Engineer: What is the starting design, and how does it sit on its target?

The target is the Veg protein of a Clostridiales bacterium: MPNQLGRIKSLLSAYQGCMVQLYAIGERNKILDTYGILEGVYPEVFVVQVEQGGYCRKYCYSYSEILTKRVKVTPALPYGRSIG

The starting nanobody is: EVQLVESGGGLVQPGGSLRLSCAASGFTFSTGNMAWFRQAPGKEREGVSGIRLKYGYPYYADSVKGRFTISSDNAKNTVYLQMNSLRPEDTAVYYCARSAGRYYGSLPSEDYDYWGKGTLVTVSS

Folding the sequences together gives this model.
Amino acid sequence: MPNQLGRIKSLLSAYQGCMVQLYAIGERNKILDTYGILEGVYPEVFVVQVEQGGYCRKYCYSYSEILTKRVKVTPALPYGRSIG
Amino acid sequence: EVQLVESGGGLVQPGGSLRLSCAASGFTFSTGNMAWFRQAPGKEREGVSGIRLKYGYPYYADSVKGRFTISSDNAKNTVYLQMNSLRPEDTAVYYCARSAGRYYGSLPSEDYDYWGKGTLVTVSS
């Protein structure tokens, strides 16, 4: 599997600009579960933009964090599939 | 001994340009976020622009988008704010700030843990 990270990146690229559900496991098993726009899919990371309470938080995650299931990105109104 | 030192402020006419610098020391520069805030007389401190240092990804407040450009030189531990097409309402003390968090963007000032002393920018005829 020489390109698992590249395949994740390609799948995410199809949803760039779309609303997604971001589910991430942080330190001490704290859960981030929120909706945002998949703003960008970059060479090393992707960015989800979350607007809440008058603030705009841009979260950066690596593709390996999807591979290791520490983060999951699901298109809003999905066909029953998720990425991670 | 974290230090953030702003420079480059001054008096400039409307339509003019200034470049602010923020020299950082005392921490690992590339692992966090830097931002510029400003505070005009009688107003609350507001976020202006931010940058995710490792990747150079920027954020801009709507009021400065298209006129201001944030950048970093990670080799020099320095963040810049290029301010073009300046207006009188841009008059403020400009502060640089640092956050080690996983996210950047339009954040409350409480999310930043280190602050500079500020540099004054005055835009007036």
């Amino acid at each position: 599997m020489p390109n698992q990270l590249g395949r994740i990146k390609s799948l995410l690229s199809a949803y760039q600009g779309c609303m997604v559900q971001l589910y991430a496991i942080g330190e001490r098993n704290k859960i981030l579960d929120t909706y945002g726009i998949l703003e960008g899919v970059y060479p090393e990371v992707f960015v989800v933009q979350v607007e809440q309470g008058g603030y705009c938080r841009k979260y950066c995650y690596s593709y390996s964090e999807i591979l290791t299931k520490r983060v999951k990105v699901t298109p809003a109104l999905p066909y029953g599939r998720s990425i991670g | 001994e974290v230090q953030l030192v702003e420079s480059g402020g001054g008096l400039v006419q409307p339509g003019g340009s200034l470049r602010l610098s923020c020299a950082a020391s005392g921490f690992t520069f590339s692992t966090g976020n830097m931002a510029w805030f400003r505070q005009a007389p009688g107003k609350e401190r507001e976020g202006v622009s931010g940058i995710r240092l490792k990747y150079g990804y920027p954020y801009y407040a709507d009021s400065v988008k298209g006129r201001f450009t944030i950048s970093s030189d990670n080799a020099k531990n320095t963040v810049y704010l290029q301010m073009n097409s300046l207006r009188p309402e841009d008059t403020a003390v400009y502060y640089c700030a640092r956050s080690a968090g996983r996210y950047y963007g339009s954040l409350p000032s409480e999310d930043y843990d280190y602050w500079g002393k500020g540099t004054l920018v005055t835009v007036s005829s």

Analyst: Its CDR3 runs along a target strand, with binder residues Tyr104 and Ser106 making backbone hydrogen bonds to target Lys58 and Cys56. The binder's Arg102 forms a salt bridge with Glu65 in a target helix, while its Tyr103, Leu107 and Pro108 rest against the strand. From CDR2, Tyr55 and Tyr57 cover the area around target Val45. Numbering is sequential along each chain, not an antibody scheme. All structures and binding outcomes here are predictions, with no measured affinity behind them.

Engineer: What does Ser106Arg do in CDR3?

Analyst: It is predicted to boost binding and becomes the baseline. Arginine keeps the backbone bond to target Cys56 and adds a hydrogen bond to the backbone of target Gly54. Its long side chain probably reaches a loop carbonyl that serine cannot.

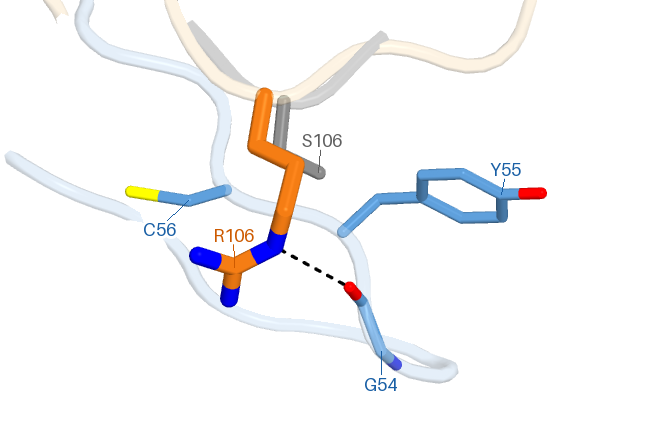
Ser106Arg beside target Gly54, Tyr55 and Cys56, with the old side chain gray, the new one orange and target residues blue. The close-ups each come from a single predicted structure, whose polar contacts are dashed; the discussion ignores those that don't recur across predictions.

Engineer: And Tyr104Phe, which removes a hydroxyl?

Analyst: That design underperforms in silico. Phenylalanine retains the backbone bond and contact with target Lys58, but loses the contact with target Cys60 that tyrosine has in the baseline. Binder Arg102 also loses a hydrogen bond to the Cys60 backbone, so the hydroxyl may help seat this stretch of the loop.

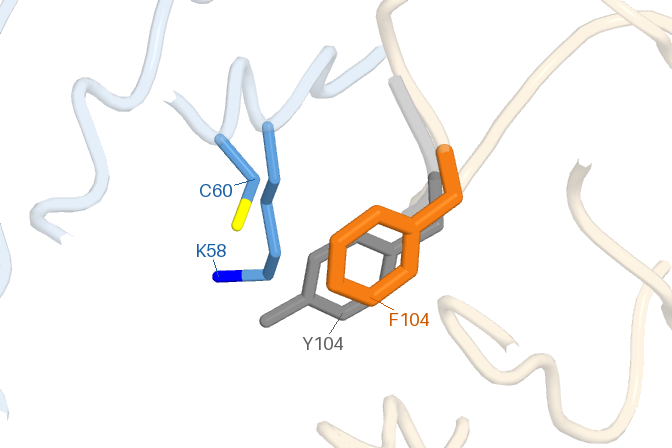
Tyr104Phe with target Lys58 and Cys60.

Engineer: How does Tyr103Ser fare, next door?

Analyst: It is inferior by the score. Tyrosine lies against both Arg57 and Tyr59 of the target, whereas serine touches only Tyr59. An aromatic face suits arginine's flat, charged end, and losing that cover probably explains the cost.

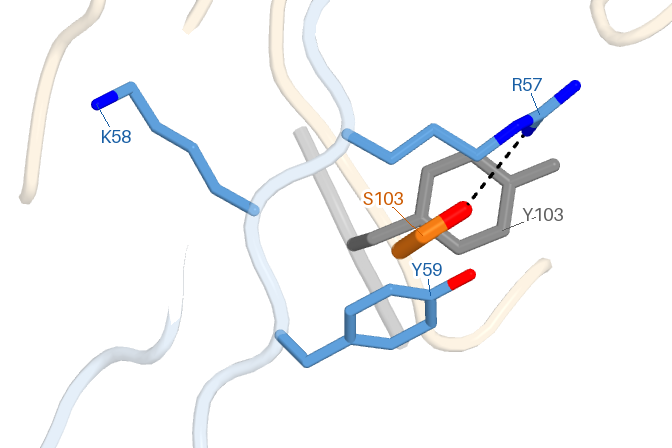
Tyr103Ser with target Arg57, Lys58 and Tyr59.

Engineer: What about serine one position along, Tyr104Ser?

Analyst: It is computed to be strongly unfavorable, and the complex has no reliable model. Serine could in principle make the same backbone bond to target Lys58, but the ring lying over Lys58 and Cys60 is gone. I infer that the backbone pairing needs side-chain support.

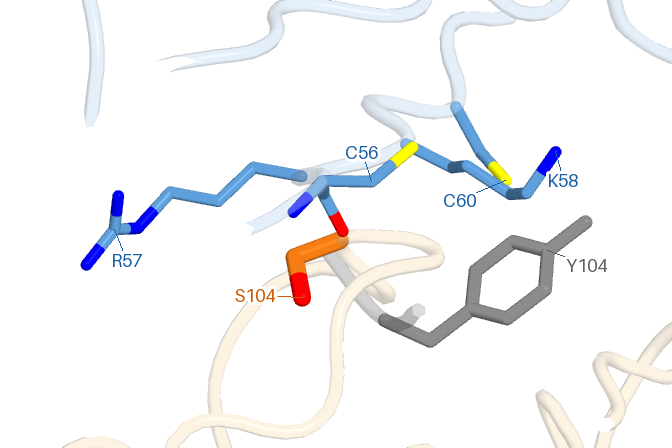
Tyr104Ser laid onto the earlier design's pose, with target Cys56, Arg57, Lys58 and Cys60.

Engineer: Suppose the binder takes Tyr55Ser in CDR2 and Pro108Arg in CDR3.

Analyst: The pair is predicted to diminish binding sharply, leaving the placement uncertain. In the baseline, binder Tyr55 touches target Glu44 and Val45, and Pro108 rests on the target's own Tyr55. One mutation removes a ring and the other replaces a rigid residue with a flexible, charged one, but their effects cannot be separated.

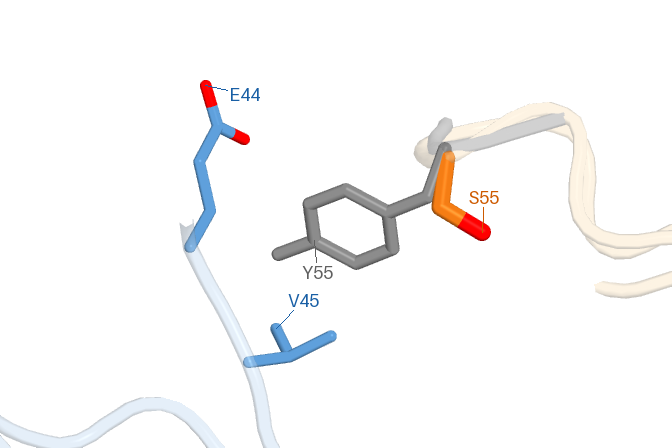
Binder Tyr55Ser laid onto the earlier design's pose, with target Glu44 and Val45.

Engineer: What happens with Leu107Glu?

Analyst: It underperforms badly in silico. Leucine lies against target Arg57, and although glutamate might seem a natural partner for arginine, no dependable binding geometry emerges. The position may need nonpolar contact more than charge, especially as binder Asp111 already pairs with that arginine.

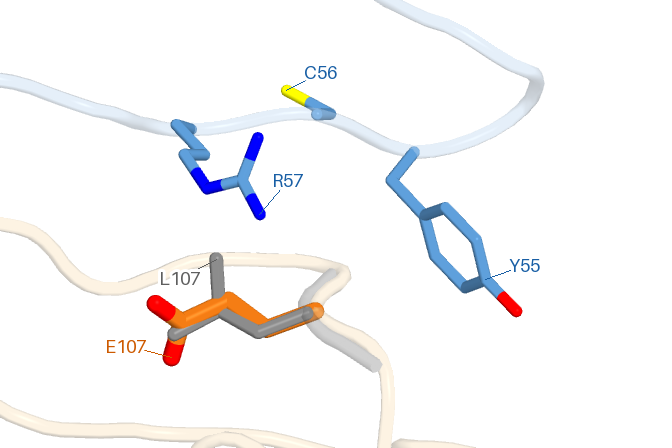
Leu107Glu with target Tyr55, Cys56 and Arg57.

Engineer: How about binder Tyr55Val together with Arg102Asp?

Analyst: That design is far inferior by the score, with no trustworthy docking. Baseline Arg102 bonds to the backbone of target Cys60, touches Tyr61 and pairs with Glu65. Aspartate would bring a negative charge toward that glutamate. Repulsion is plausible, but valine also removes the ring beside target Glu44 and Val45, so either mutation could be responsible.

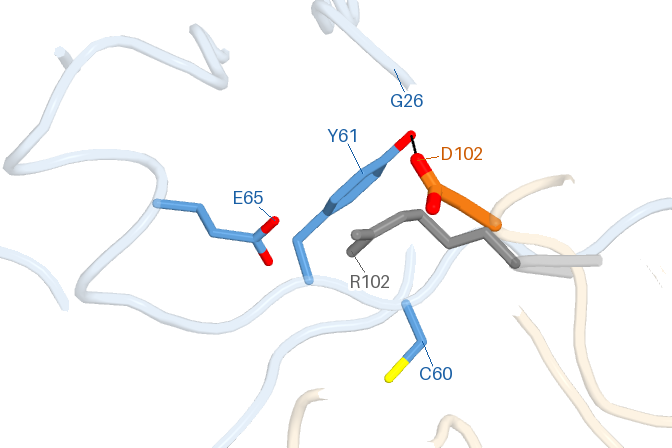
Arg102Asp with target Gly26, Cys60, Tyr61 and Glu65.

Engineer: And Asp111Leu, later in CDR3?

Analyst: It is predicted to be highly deleterious, and the binder finds no well-defined position. Aspartate forms a salt bridge with target Arg57, which leucine cannot do. That arginine is flanked by binder Tyr103 and Leu107, and it seems to need a countercharge as well as their cover.

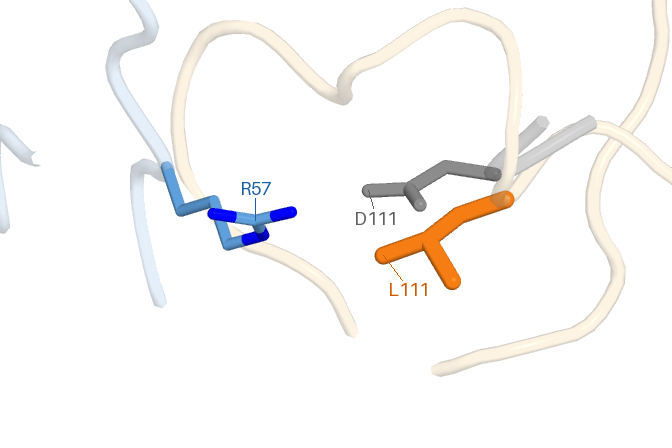
Asp111Leu laid onto the earlier design's pose, with target Arg57.

Engineer: What does binder Tyr55Met do by itself?

Analyst: It is computed to be unfavorable. Tyrosine leans on target Glu44 and Val45, while methionine makes no lasting contact with the target. A flexible chain apparently substitutes poorly for a broad ring here.

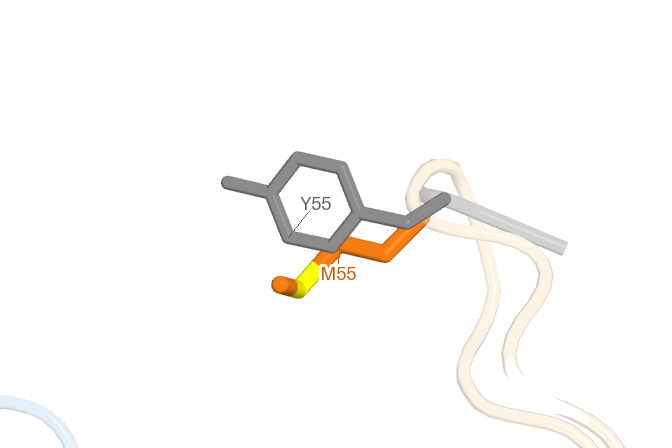
Binder Tyr55Met, with the old binder laid onto the new pose and no target residue close enough to draw.

Engineer: How does Tyr104Ile compare with the baseline?

Analyst: It underperforms by a wide margin in silico and gives no credible complex. Isoleucine is hydrophobic, but its branched shape probably cannot reproduce tyrosine's flat contact with target Lys58 and Cys60. With phenylalanine costing less than either isoleucine or serine, the ring appears to matter most and the hydroxyl to add something further.

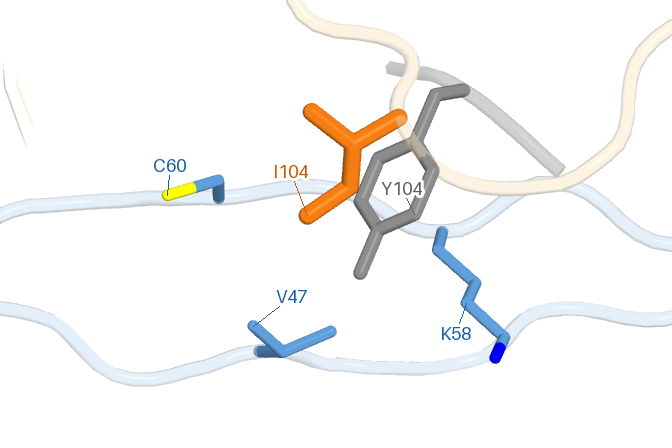
Tyr104Ile with target Val47, Lys58 and Cys60.

Engineer: What about an aromatic residue in Pro108Tyr?

Analyst: The prediction is strongly unfavorable, and the arrangement of the two chains is unresolved. Proline sits against target Tyr55 and also restricts the CDR3 backbone. Tyrosine may be too bulky for that spot, or may let the loop lose its shape.

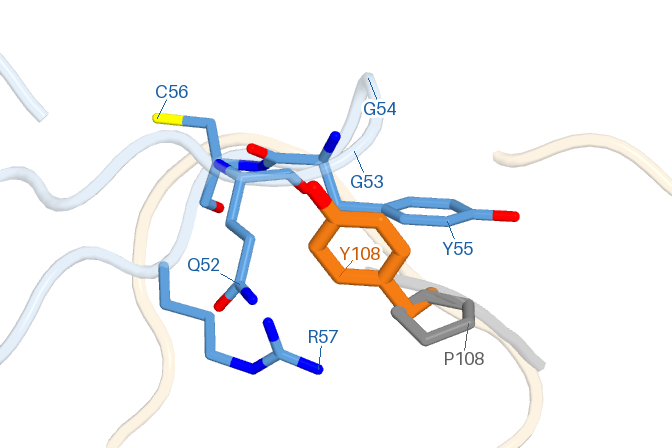
Pro108Tyr laid onto the earlier design's pose, with target Gln52, Gly53, Gly54, Tyr55, Cys56 and Arg57.

Engineer: And Arg102Trp?

Analyst: It is predicted to diminish binding. Tryptophan gives up arginine's contacts with target Cys60, Tyr61 and Glu65, settling instead against Gly26, Lys30, Ile31, Leu32 and Tyr59. Binder Tyr55 picks up target Tyr61 and a hydrogen bond to Glu65, and binder Tyr57 reaches target Val47. These new contacts apparently do not repay the lost salt bridge and backbone bonds.

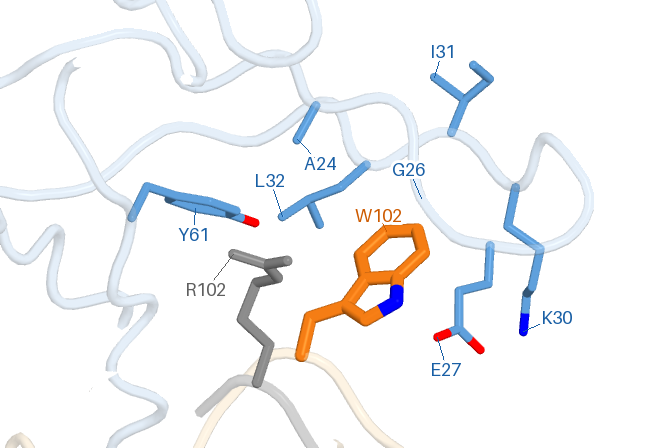
Arg102Trp with target Ala24, Gly26, Glu27, Lys30, Ile31, Leu32 and Tyr61.

Engineer: How do Tyr103Phe and Arg106Phe fare together?

Analyst: They are computed to be very unfavorable, with no convincing fit to the target. One removes the hydroxyl from the ring beside target Arg57 and Tyr59, and the other removes the side chain that can bond to target Gly54. Neither is tested alone, so the loss belongs to the pair.

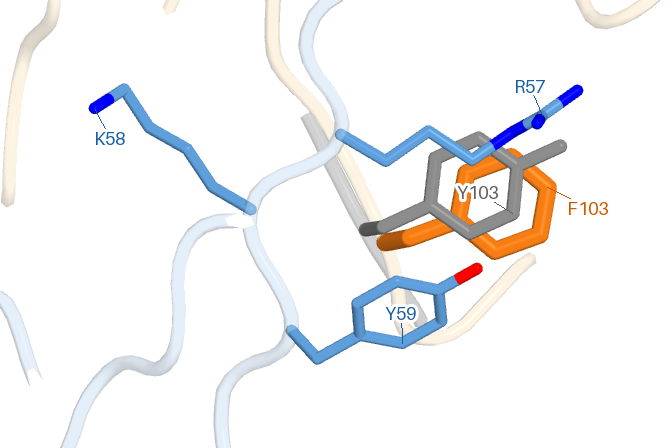
Tyr103Phe with target Arg57, Lys58 and Tyr59.

Engineer: What if the mutations are Arg102Phe and Arg106Trp?

Analyst: The design is inferior by the score, and the binder shifts. Phe102 touches target Lys30, while Trp106 takes over the backbone bond to target Lys58 from Tyr104, suggesting that the loop slides along the strand. Binder Tyr103 loses target Arg57. In CDR2, Arg52 now bonds to target Cys60 and Glu65, and Tyr55 to target Ser62, but this alternative arrangement does not seem to compensate.

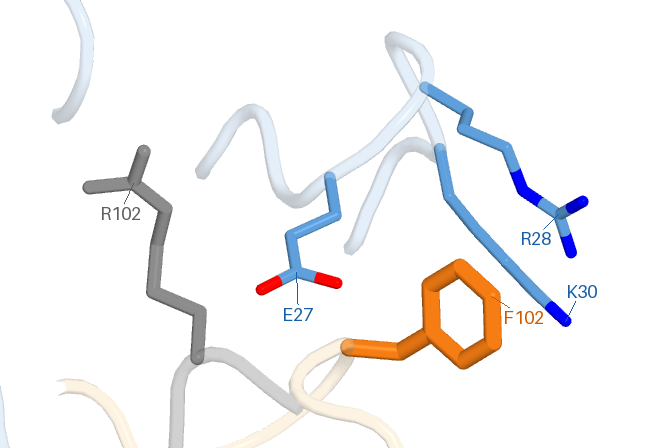
Arg102Phe, with the old binder laid onto the new pose, beside target Glu27, Arg28 and Lys30.

Engineer: What does binder Tyr57Phe do in CDR2?

Analyst: It outperforms the baseline in silico and is carried forward alongside Arg106. Phenylalanine keeps the contacts with target Tyr42 and Val45 and adds Val47 and Cys60. This patch is largely nonpolar, so the ring probably settles in better without a hydroxyl to bury. The same swap is unfavorable at binder position 104, which shows how much the surroundings matter.

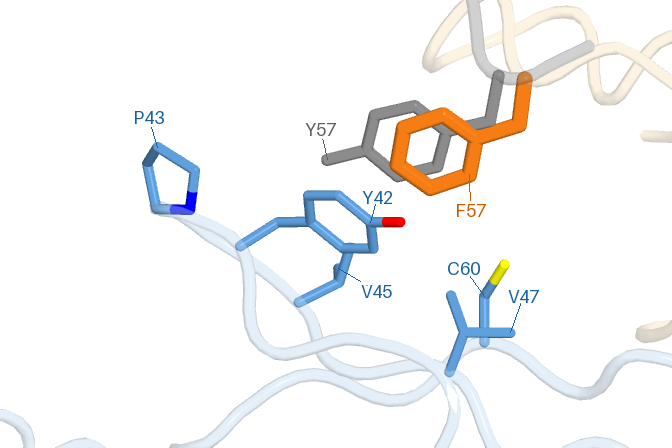
Binder Tyr57Phe with target Tyr42, Pro43, Val45, Val47 and Cys60.

Engineer: From there, what about Phe57Trp with Tyr103Arg?

Analyst: The combination is predicted to be severely deleterious, and its binding mode is uncertain. Tryptophan could crowd the patch around target Val45 and Val47 that phenylalanine covers. Arginine would replace the ring beside target Arg57 with a like charge. Either could account for the result.

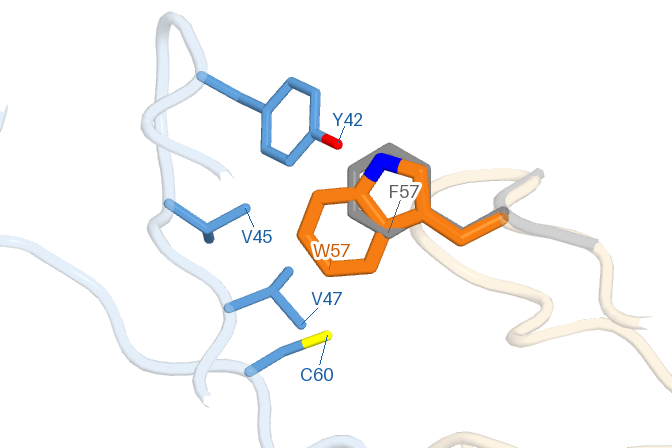
Phe57Trp laid onto the earlier design's pose, with target Tyr42, Val45, Val47 and Cys60.

Engineer: How does Pro108Ile fare?

Analyst: It is far inferior by the score and yields no reliable structure of the complex. Isoleucine could offer nonpolar contact to target Tyr55, as proline does. Since it and tyrosine both fare so poorly, proline's compact shape or backbone constraint is probably what counts.

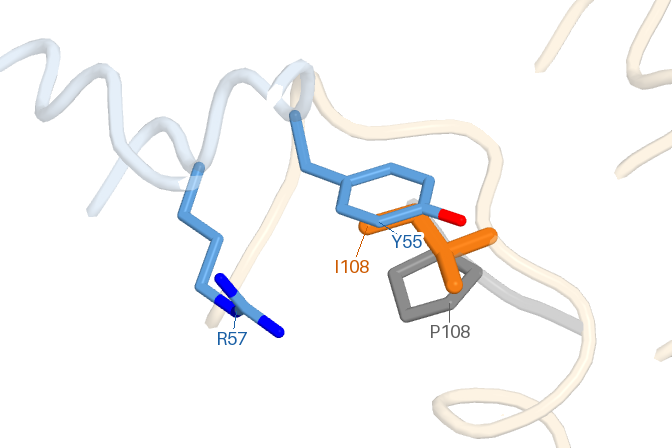
Pro108Ile laid onto the earlier design's pose, with target Tyr55 and Arg57.

Engineer: And Ser99Asn with Tyr112Phe, toward the two ends of CDR3?

Analyst: Together they are predicted to be beneficial, and both join the baseline. Neither position holds a steady contact with the target, before or after. Elsewhere, binder Pro108 gains contact with target Arg57, and Arg102 gains a backbone-to-backbone bond with target Cys60 that the preceding baseline lacks. An indirect effect on loop shape is possible, but neither mutation can be credited individually.

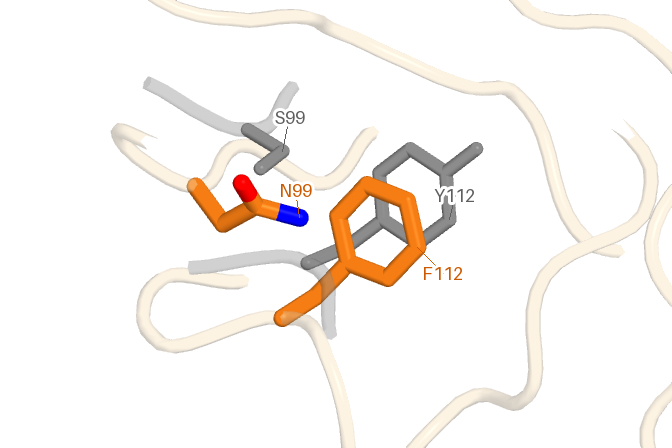
Ser99Asn and Tyr112Phe, with no target residue close enough to draw.

Engineer: What does Tyr103Leu do?

Analyst: It is predicted to diminish binding greatly, with no dependable placement on the target. Leucine lacks the flat ring that spans target Arg57 and Tyr59. Serine's milder penalty, on an earlier baseline, suggests that leucine's branched shape may also fit poorly, though the contacts do not explain the difference.

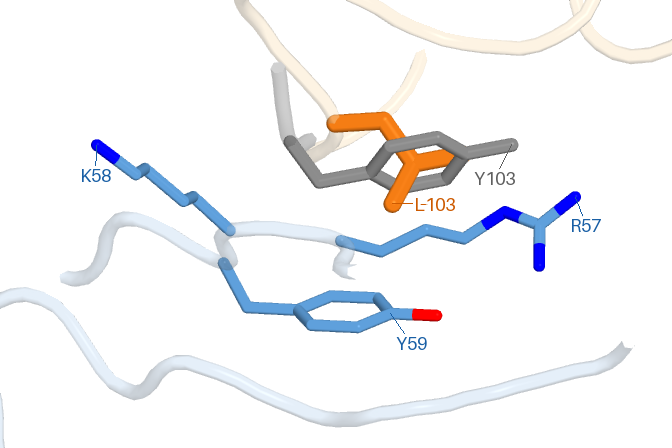
Tyr103Leu with target Arg57, Lys58 and Tyr59.

Engineer: Which design comes out best overall?

Analyst: The one carrying Tyr57Phe, Ser99Asn, Ser106Arg and Tyr112Phe. It is far superior to the start by the score, and its interface is modelled with confidence.

Its sequence is: EVQLVESGGGLVQPGGSLRLSCAASGFTFSTGNMAWFRQAPGKEREGVSGIRLKYGFPYYADSVKGRFTISSDNAKNTVYLQMNSLRPEDTAVYYCARNAGRYYGRLPSEDFDYWGKGTLVTVSS

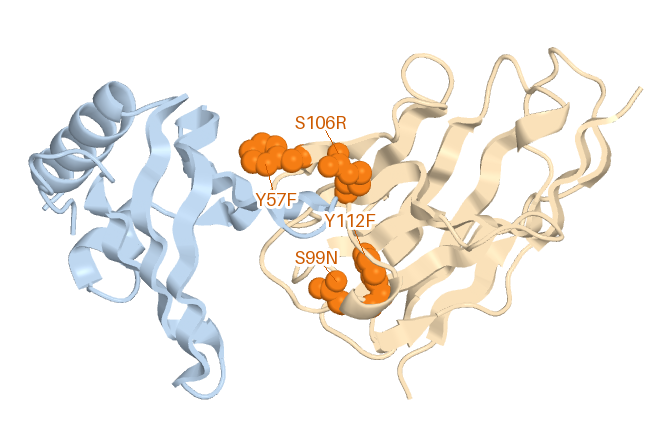
The whole final complex, with the target pale blue, the binder pale orange and the side chains that differ from the start as orange spheres.

Engineer: So what does this target want from a binder?

Analyst: The predictions favor a CDR3 that pairs its backbone with target Cys56, Lys58 and Cys60, supported by well-matched side chains. On the binder, that means arginine at 102 for target Glu65, tyrosine at 104 over Lys58 and Cys60, and arginine at 106 reaching Gly54. Target Arg57 is best surrounded by binder Tyr103, Leu107, Pro108 and the countercharge of Asp111. In CDR2, they favor tyrosine at 55 and phenylalanine at 57 against the nonpolar patch around target Val45. Asn99 and Phe112 are favored as a pair, without direct contact.

They disfavor replacing the tyrosines at binder positions 55, 103 and 104 with small or aliphatic residues, removing the hydroxyl at 104, putting glutamate at 107, or substituting Pro108. They also disfavor trading the salt bridges of Arg102 and Asp111 for hydrophobic bulk, even when that brings new contacts.